# Fitting a nanobody to a DUF503 protein

A lone phenylalanine lies among valines and acidic side chains at a site on the target, a bacterial DUF503 domain-containing protein. Every structure and shift in binding described here comes from computation, not experiment.

Target: MIIGLRTVELFIPHAQSLKEKRQVLRRIKDRVKSKLNVSYSEIDHQDKWQRSCLGFVTIANRRVDIDRRLDSIIRIIEADDRVVVVEMEQEYL

Starting nanobody: QVKLEESGGGLVQAGGSLRLSCAASGRTISNFNVGWFRQTPGKERELVAAIRWINGRPHYADSVKGRFTISRDNAKSTVYLQMNSLKPEDTAVYYCAAFSSSDRKSYWGPGTQVTVSS

Computed backbone of the complex, before any changes:
Amino acid sequence: MIIGLRTVELFIPHAQSLKEKRQVLRRIKDRVKSKLNVSYSEIDHQDKWQRSCLGFVTIANRRVDIDRRLDSIIRIIEADDRVVVVEMEQEYL
Amino acid sequence: QVKLEESGGGLVQAGGSLRLSCAASGRTISNFNVGWFRQTPGKERELVAAIRWINGRPHYADSVKGRFTISRDNAKSTVYLQMNSLKPEDTAVYYCAAFSSSDRKSYWGPGTQVTVSS
């Protein structure tokens, strides 16, 4: 059993309030949740309009299954024109 | 492995212009998001501008929009930041960073100093 953790740093260049940022993040969360079995949370920059750090966690028996699942999240995020991915890390637990 | 190196920093008077370059070696970065960050003393590193690999669209922080332009030359594996109408507030160390989803990591350059005198 392996736990995969991915952190993703985002830039949200057009957000003009925390409310607008939360709407962008909610759209990403809904798309990820509808397609993938992962847990998600904003883990940093909660007080900033144009930045966010998202944490995603999932569990599988093989690293390749974790990688495939977490890579699908990045594709979903990069398809959203309102955000830019600027940093990413991954750990296995 | 990708190595990034910034150049073009220096001292300039307010109202002036500088062009920063971020050259990549080792591998092409045509499929990387590339961003320019800056850090002033006593503050967190902030994103200034970024360009998405997937559609080539540039994005800017509000503080530099209309003054700075990010561009990419994939043939030279180089990303530029054209900085016009510089202000003393733009004084910082400027870092280039490139993100690859296939590598699942970001690469950072060592930074270049930009100083804008009044």

Numbering runs sequentially along each chain, not by an antibody scheme. All edits are to the binder.

## Round 1

Problem: What follows from W to F at position 53, S to I at 101 and S to N at 106?

Solution: The set is predicted to be tolerated, but is not kept. In CDR2, F53 loses tryptophan's hydrogen bond to target E78, which gains a salt bridge with binder R52. In CDR3, I101 meets target I74, and position 106 shifts its hydrogen bond from the target backbone at V86 to M88.

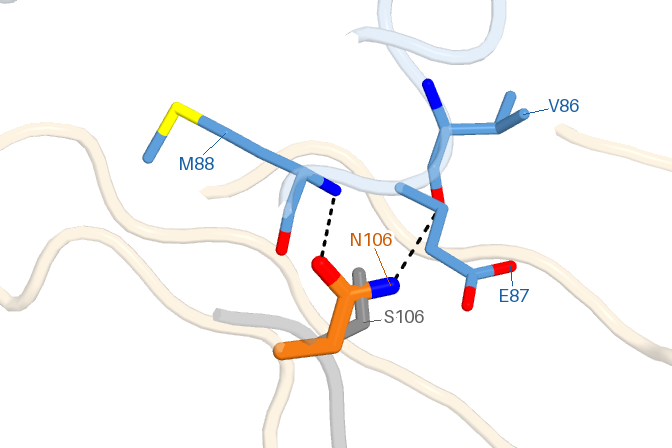
S to N at position 106 beside target V86, E87 and M88, with the old side chain gray, the new orange and the target blue. In every panel, a dashed line is a polar contact in that particular model; the text goes by what most predictions agree on, which may be fewer bonds.

## Round 2

Problem: What about S to I at position 101 with S to L at 106?

Solution: This is expected to be a much weaker binder, with no reliable pose. Since I101 was tolerated earlier, suspicion falls on L106, whose side chain cannot hydrogen-bond to the target backbone.

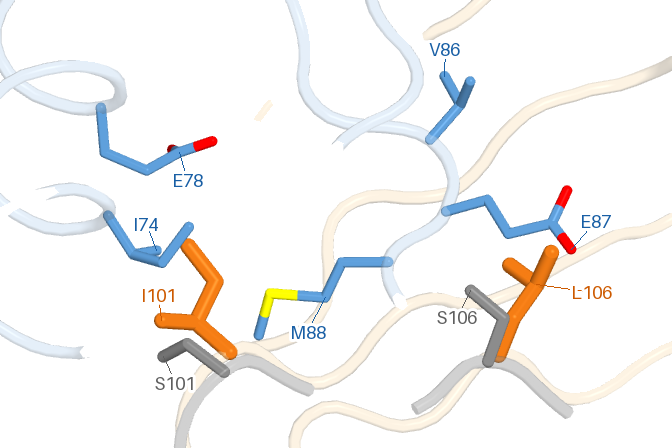
S to I at position 101 and S to L at 106, near target I74 and V86.

## Round 3

Problem: How do R to L at position 52 and H to W at 59 fare?

Solution: They are predicted to impair binding severely, and placement becomes uncertain. Leucine cannot keep arginine's salt bridge to target D81, and tryptophan may crowd histidine's seat on target F11, P13 and V84.

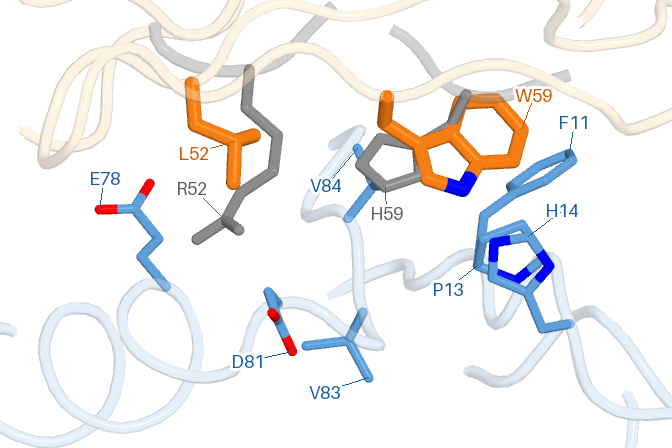
R to L at position 52 and H to W at 59, near target F11 and D81.

## Round 4

Problem: What comes of R to K at position 52 with S to A at 101?

Solution: The pair is expected to help and is carried forward. K52 gives up the salt bridge to target D81 but hydrogen-bonds to the target backbone at D80 and V83 as well as E78. Backbone oxygens suit lysine's charged tip, though A101, grazing target I74 and M88, may contribute.

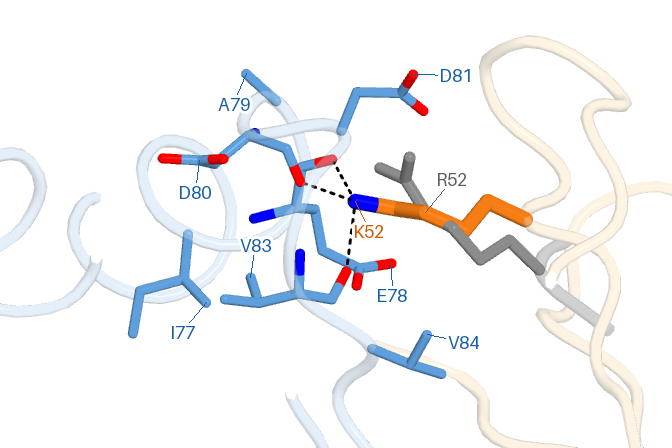
R to K at position 52, near target E78, D80 and V83.

## Round 5

Problem: Do T to S at position 28, N to D at 55 and K to R at 105 matter?

Solution: Together they are predicted to be advantageous, and all are kept. The contacts do not explain why: position 28 stays unengaged, 105 still only brushes target M88, and binder D55 and H59 lose touch with target D81 and V84, respectively.

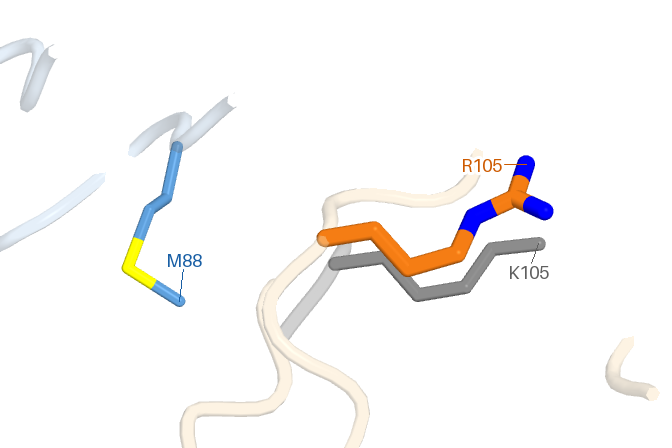
K to R at position 105, near target M88.

## Round 6

Problem: What does F to V at position 99 do?

Solution: It is predicted to improve binding greatly and joins the best design so far. This CDR3 valine covers the same target strand, V85 to M88, and its smaller size may let the binder settle better. Binder L47 and H59 gain packing against target V86 and V84, and R104 pairs backbones with target Q90. In exchange, R104 leaves target M88, and binder S106 loses its bond to target V86.

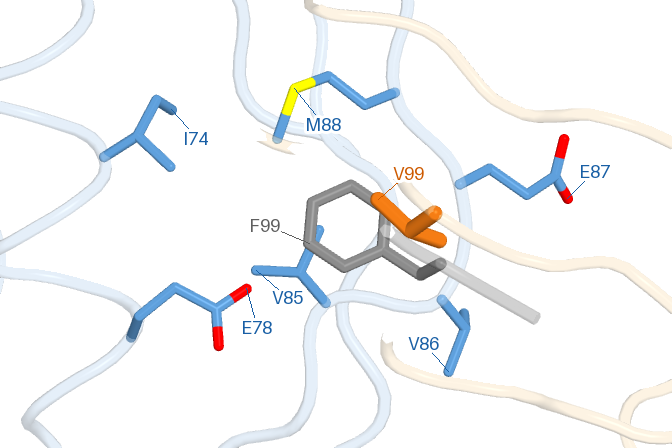
F to V at position 99, along target V85 to M88.

## Round 7

Problem: How does R to Y at position 104 turn out?

Solution: It is expected to hurt badly. Tyrosine keeps the backbone pairing and hydrogen-bonds to target D71, but loses arginine's salt bridges to target D67 and D71. That acidic helix appears to want positive charge.

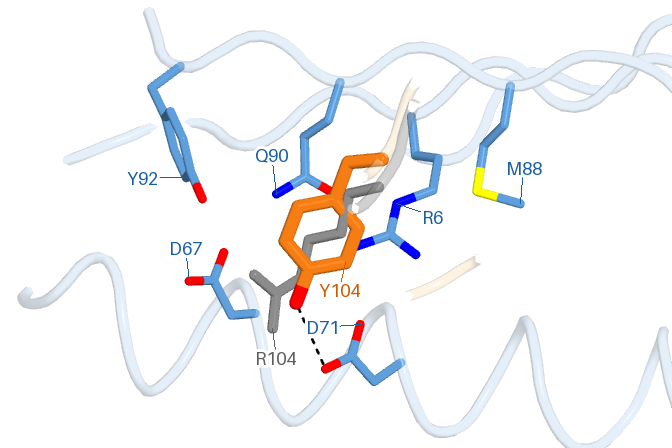
R to Y at position 104, near target D67, D71 and Q90.

## Round 8

Problem: And R to N at position 104 with R to Y at 105?

Solution: A much weaker binder is expected. N104 hydrogen-bonds to target R6 and D71 but forfeits the salt bridges and backbone pairing. That is the likelier cause, since position 105 still only skims target M88.

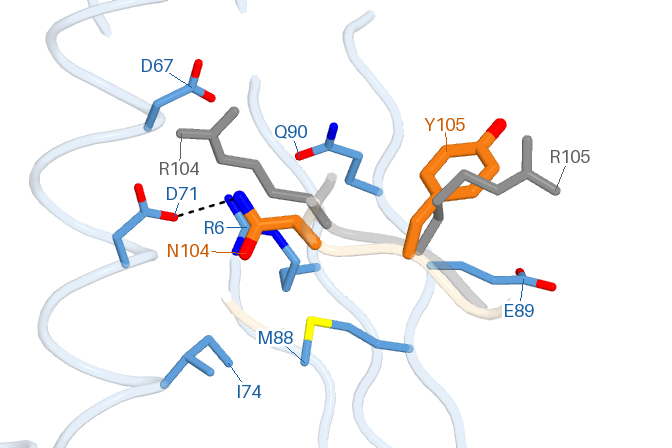
R to N at position 104 and R to Y at 105, near target R6, D71 and M88.

## Round 9

Problem: What happens with W to K at position 53, H to V at 59 and S to V at 106?

Solution: The trio is predicted to be very damaging, and no trustworthy pose emerges. W53 hardly engaged the target, so the trouble may lie in replacing H59 against target F11, or S106 against the backbone of target M88.

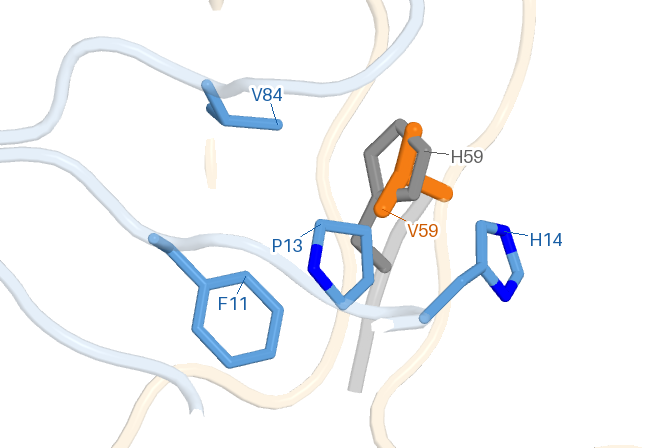
H to V at position 59, near target F11, P13 and V84.

## Round 10

Problem: Where do N to I at position 33, A to G at 50 and A to E at 97 lead?

Solution: They are predicted to impair binding sharply, leaving the pose unsettled. In CDR1, isoleucine cannot reproduce asparagine's hydrogen bonds to target E78 and the V85 backbone. E97 may also bury a charge beside target V86.

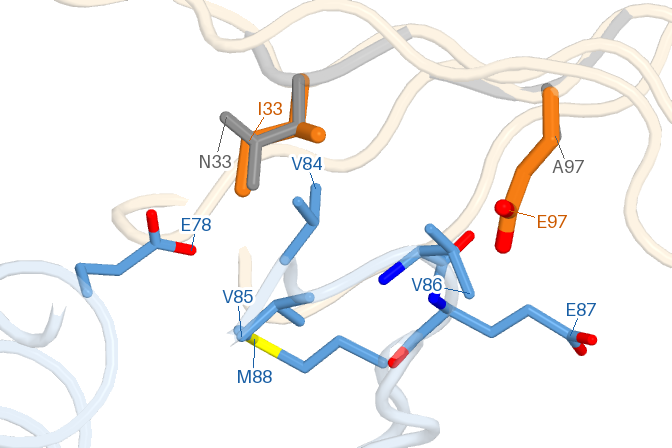
N to I at position 33 and A to E at 97, overlaid on the earlier pose near target E78 and V86.

## Round 11

Problem: What of N to H at position 33, R to K at 104 and S to N at 106?

Solution: These are expected to hurt greatly, with no dependable placement. Lysine keeps the charge but has less reach, and histidine may not fit asparagine's bonding geometry. No single edit can be blamed.

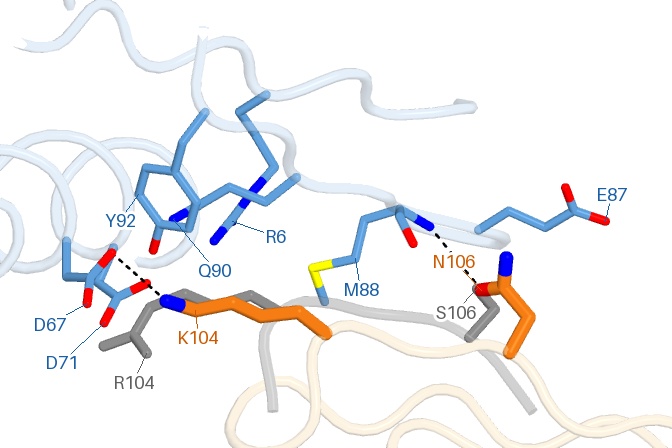
R to K at position 104 and S to N at 106, near target D67, D71 and M88.

## Round 12

Problem: How do N to L at position 33, H to R at 59 and S to L at 100 play out?

Solution: The variant is expected to be a far weaker binder and cannot be placed reliably. Losing N33's hydrogen bonds or H59's packing against target F11 could explain it.

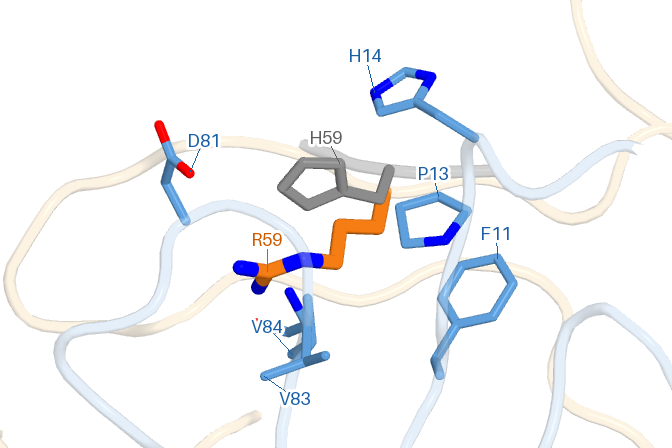
H to R at position 59, overlaid on the earlier pose near target F11, P13 and V84.

## Round 13

Problem: What results from V to T at position 99 with S to N at 106?

Solution: The pair is predicted to be damaging. T99 hydrogen-bonds to the backbone of target V86 but loses contact with V85, while N106 retains the bonds to target M88. Position 99 may prefer a nonpolar side chain.

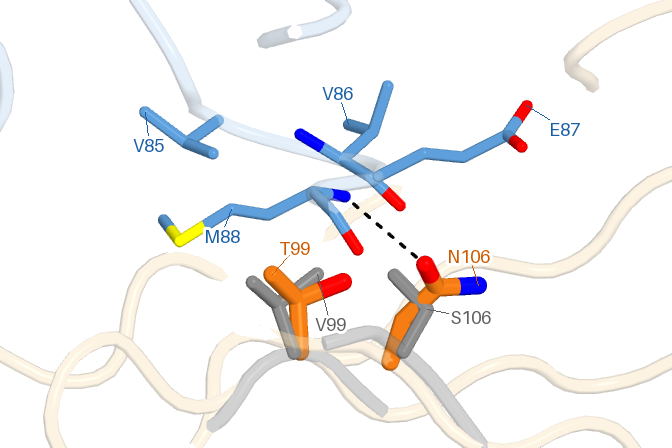
V to T at position 99 and S to N at 106, along target V85 to M88.

## Round 14

Problem: What does the reversal, K to R at position 52, do?

Solution: It is predicted to be tolerated, and K52 stays. Arginine keeps the bond to target E78's backbone and trades those at D80 and V83 for packing against D81. Lysine alone may therefore not explain round 4.

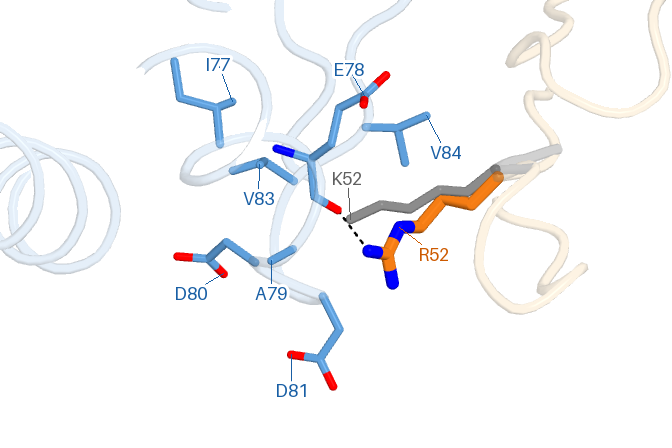
K to R at position 52, near target E78, D81 and V84.

## Round 15

Problem: How about A to V at position 50 with R to K at 105?

Solution: Binding is expected to be much the same, so neither is kept. V50 rests more fully against target V84 and V86, and K105 remains peripheral. As in round 14, binder N33 loses its bond to target E78.

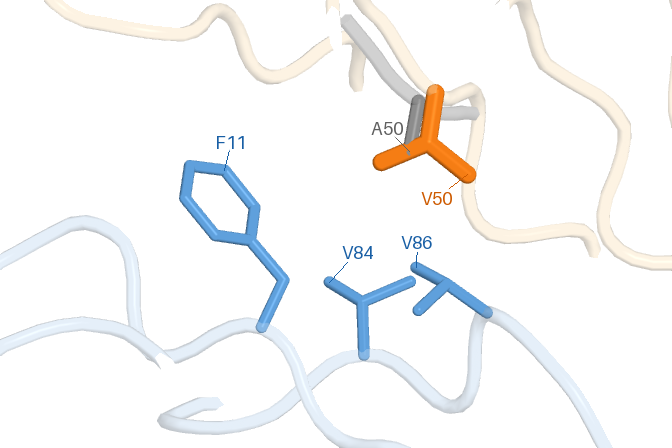
A to V at position 50, near target F11, V84 and V86.

## Round 16

Problem: What is the effect of R to P at position 104?

Solution: It is predicted to impair binding. Proline touches target Q90 but loses the salt bridges and backbone pairing. New contacts, binder W53 with target E78 and binder A101 with target I74, may soften the loss.

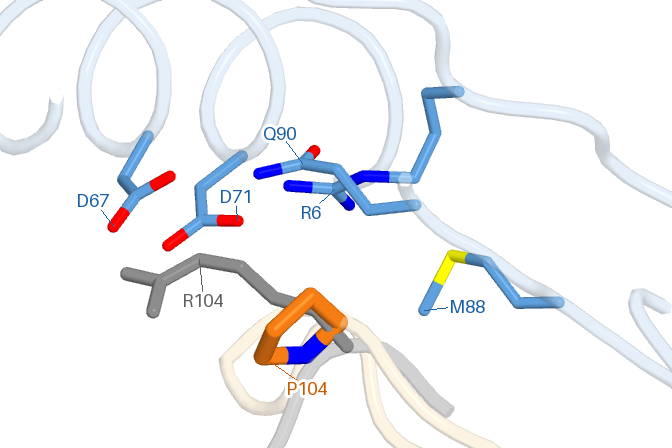
R to P at position 104, near target D67, D71 and Q90.

## Round 17

Problem: How does S to K at position 106 fare?

Solution: It is expected to hurt severely. Lysine gains salt bridges to target E87 and E89 but loses serine's side-chain bond to the backbone of target M88, and binder I54 leaves target E78. Close fit seems to outweigh charge pairing here.

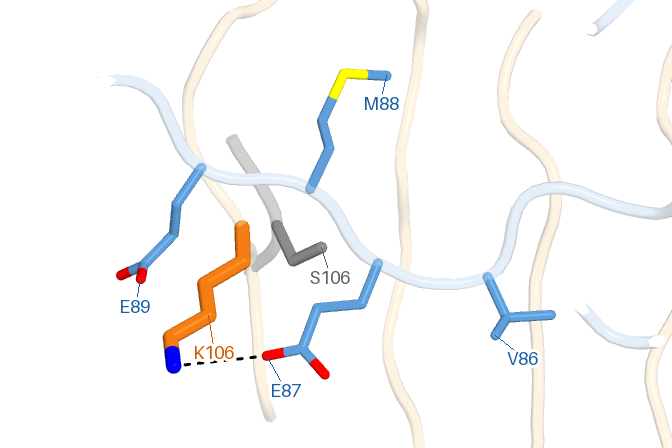
S to K at position 106, near target E87, M88 and E89.

## What this target wants

The best design overall comes from round 6 and is expected to be a much stronger binder than the start. It carries S28, K52, D55, V99, A101 and R105.

Final nanobody: QVKLEESGGGLVQAGGSLRLSCAASGRSISNFNVGWFRQTPGKERELVAAIKWIDGRPHYADSVKGRFTISRDNAKSTVYLQMNSLKPEDTAVYYCAAVSASDRRSYWGPGTQVTVSS

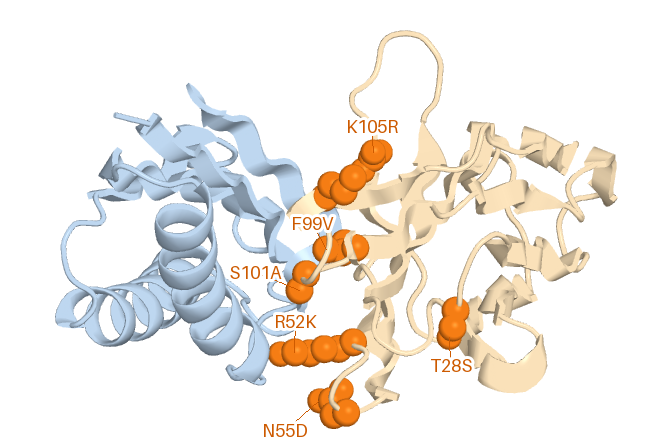
The final complex, target pale blue and binder pale orange, with side chains that differ from the start as orange spheres.

The predictions favor a compact nonpolar residue at binder position 99 and a small polar one at 106, both against the target's V85 to M88 strand. They favor arginine at 104, facing target D67 and D71, and accept lysine or arginine at 52, beside target backbone oxygens.

Binder N33 and H59 look worth keeping, although neither is edited alone. In the modelled framework, F37 and L47 cover the target's F11 and V86 patch, and E44 pairs with target K48.

The predictions discourage removing the charge at 104, putting bulky side chains at 99 or 106, and trading hydrogen-bonding residues at 33, 52 or 106 for greasy ones.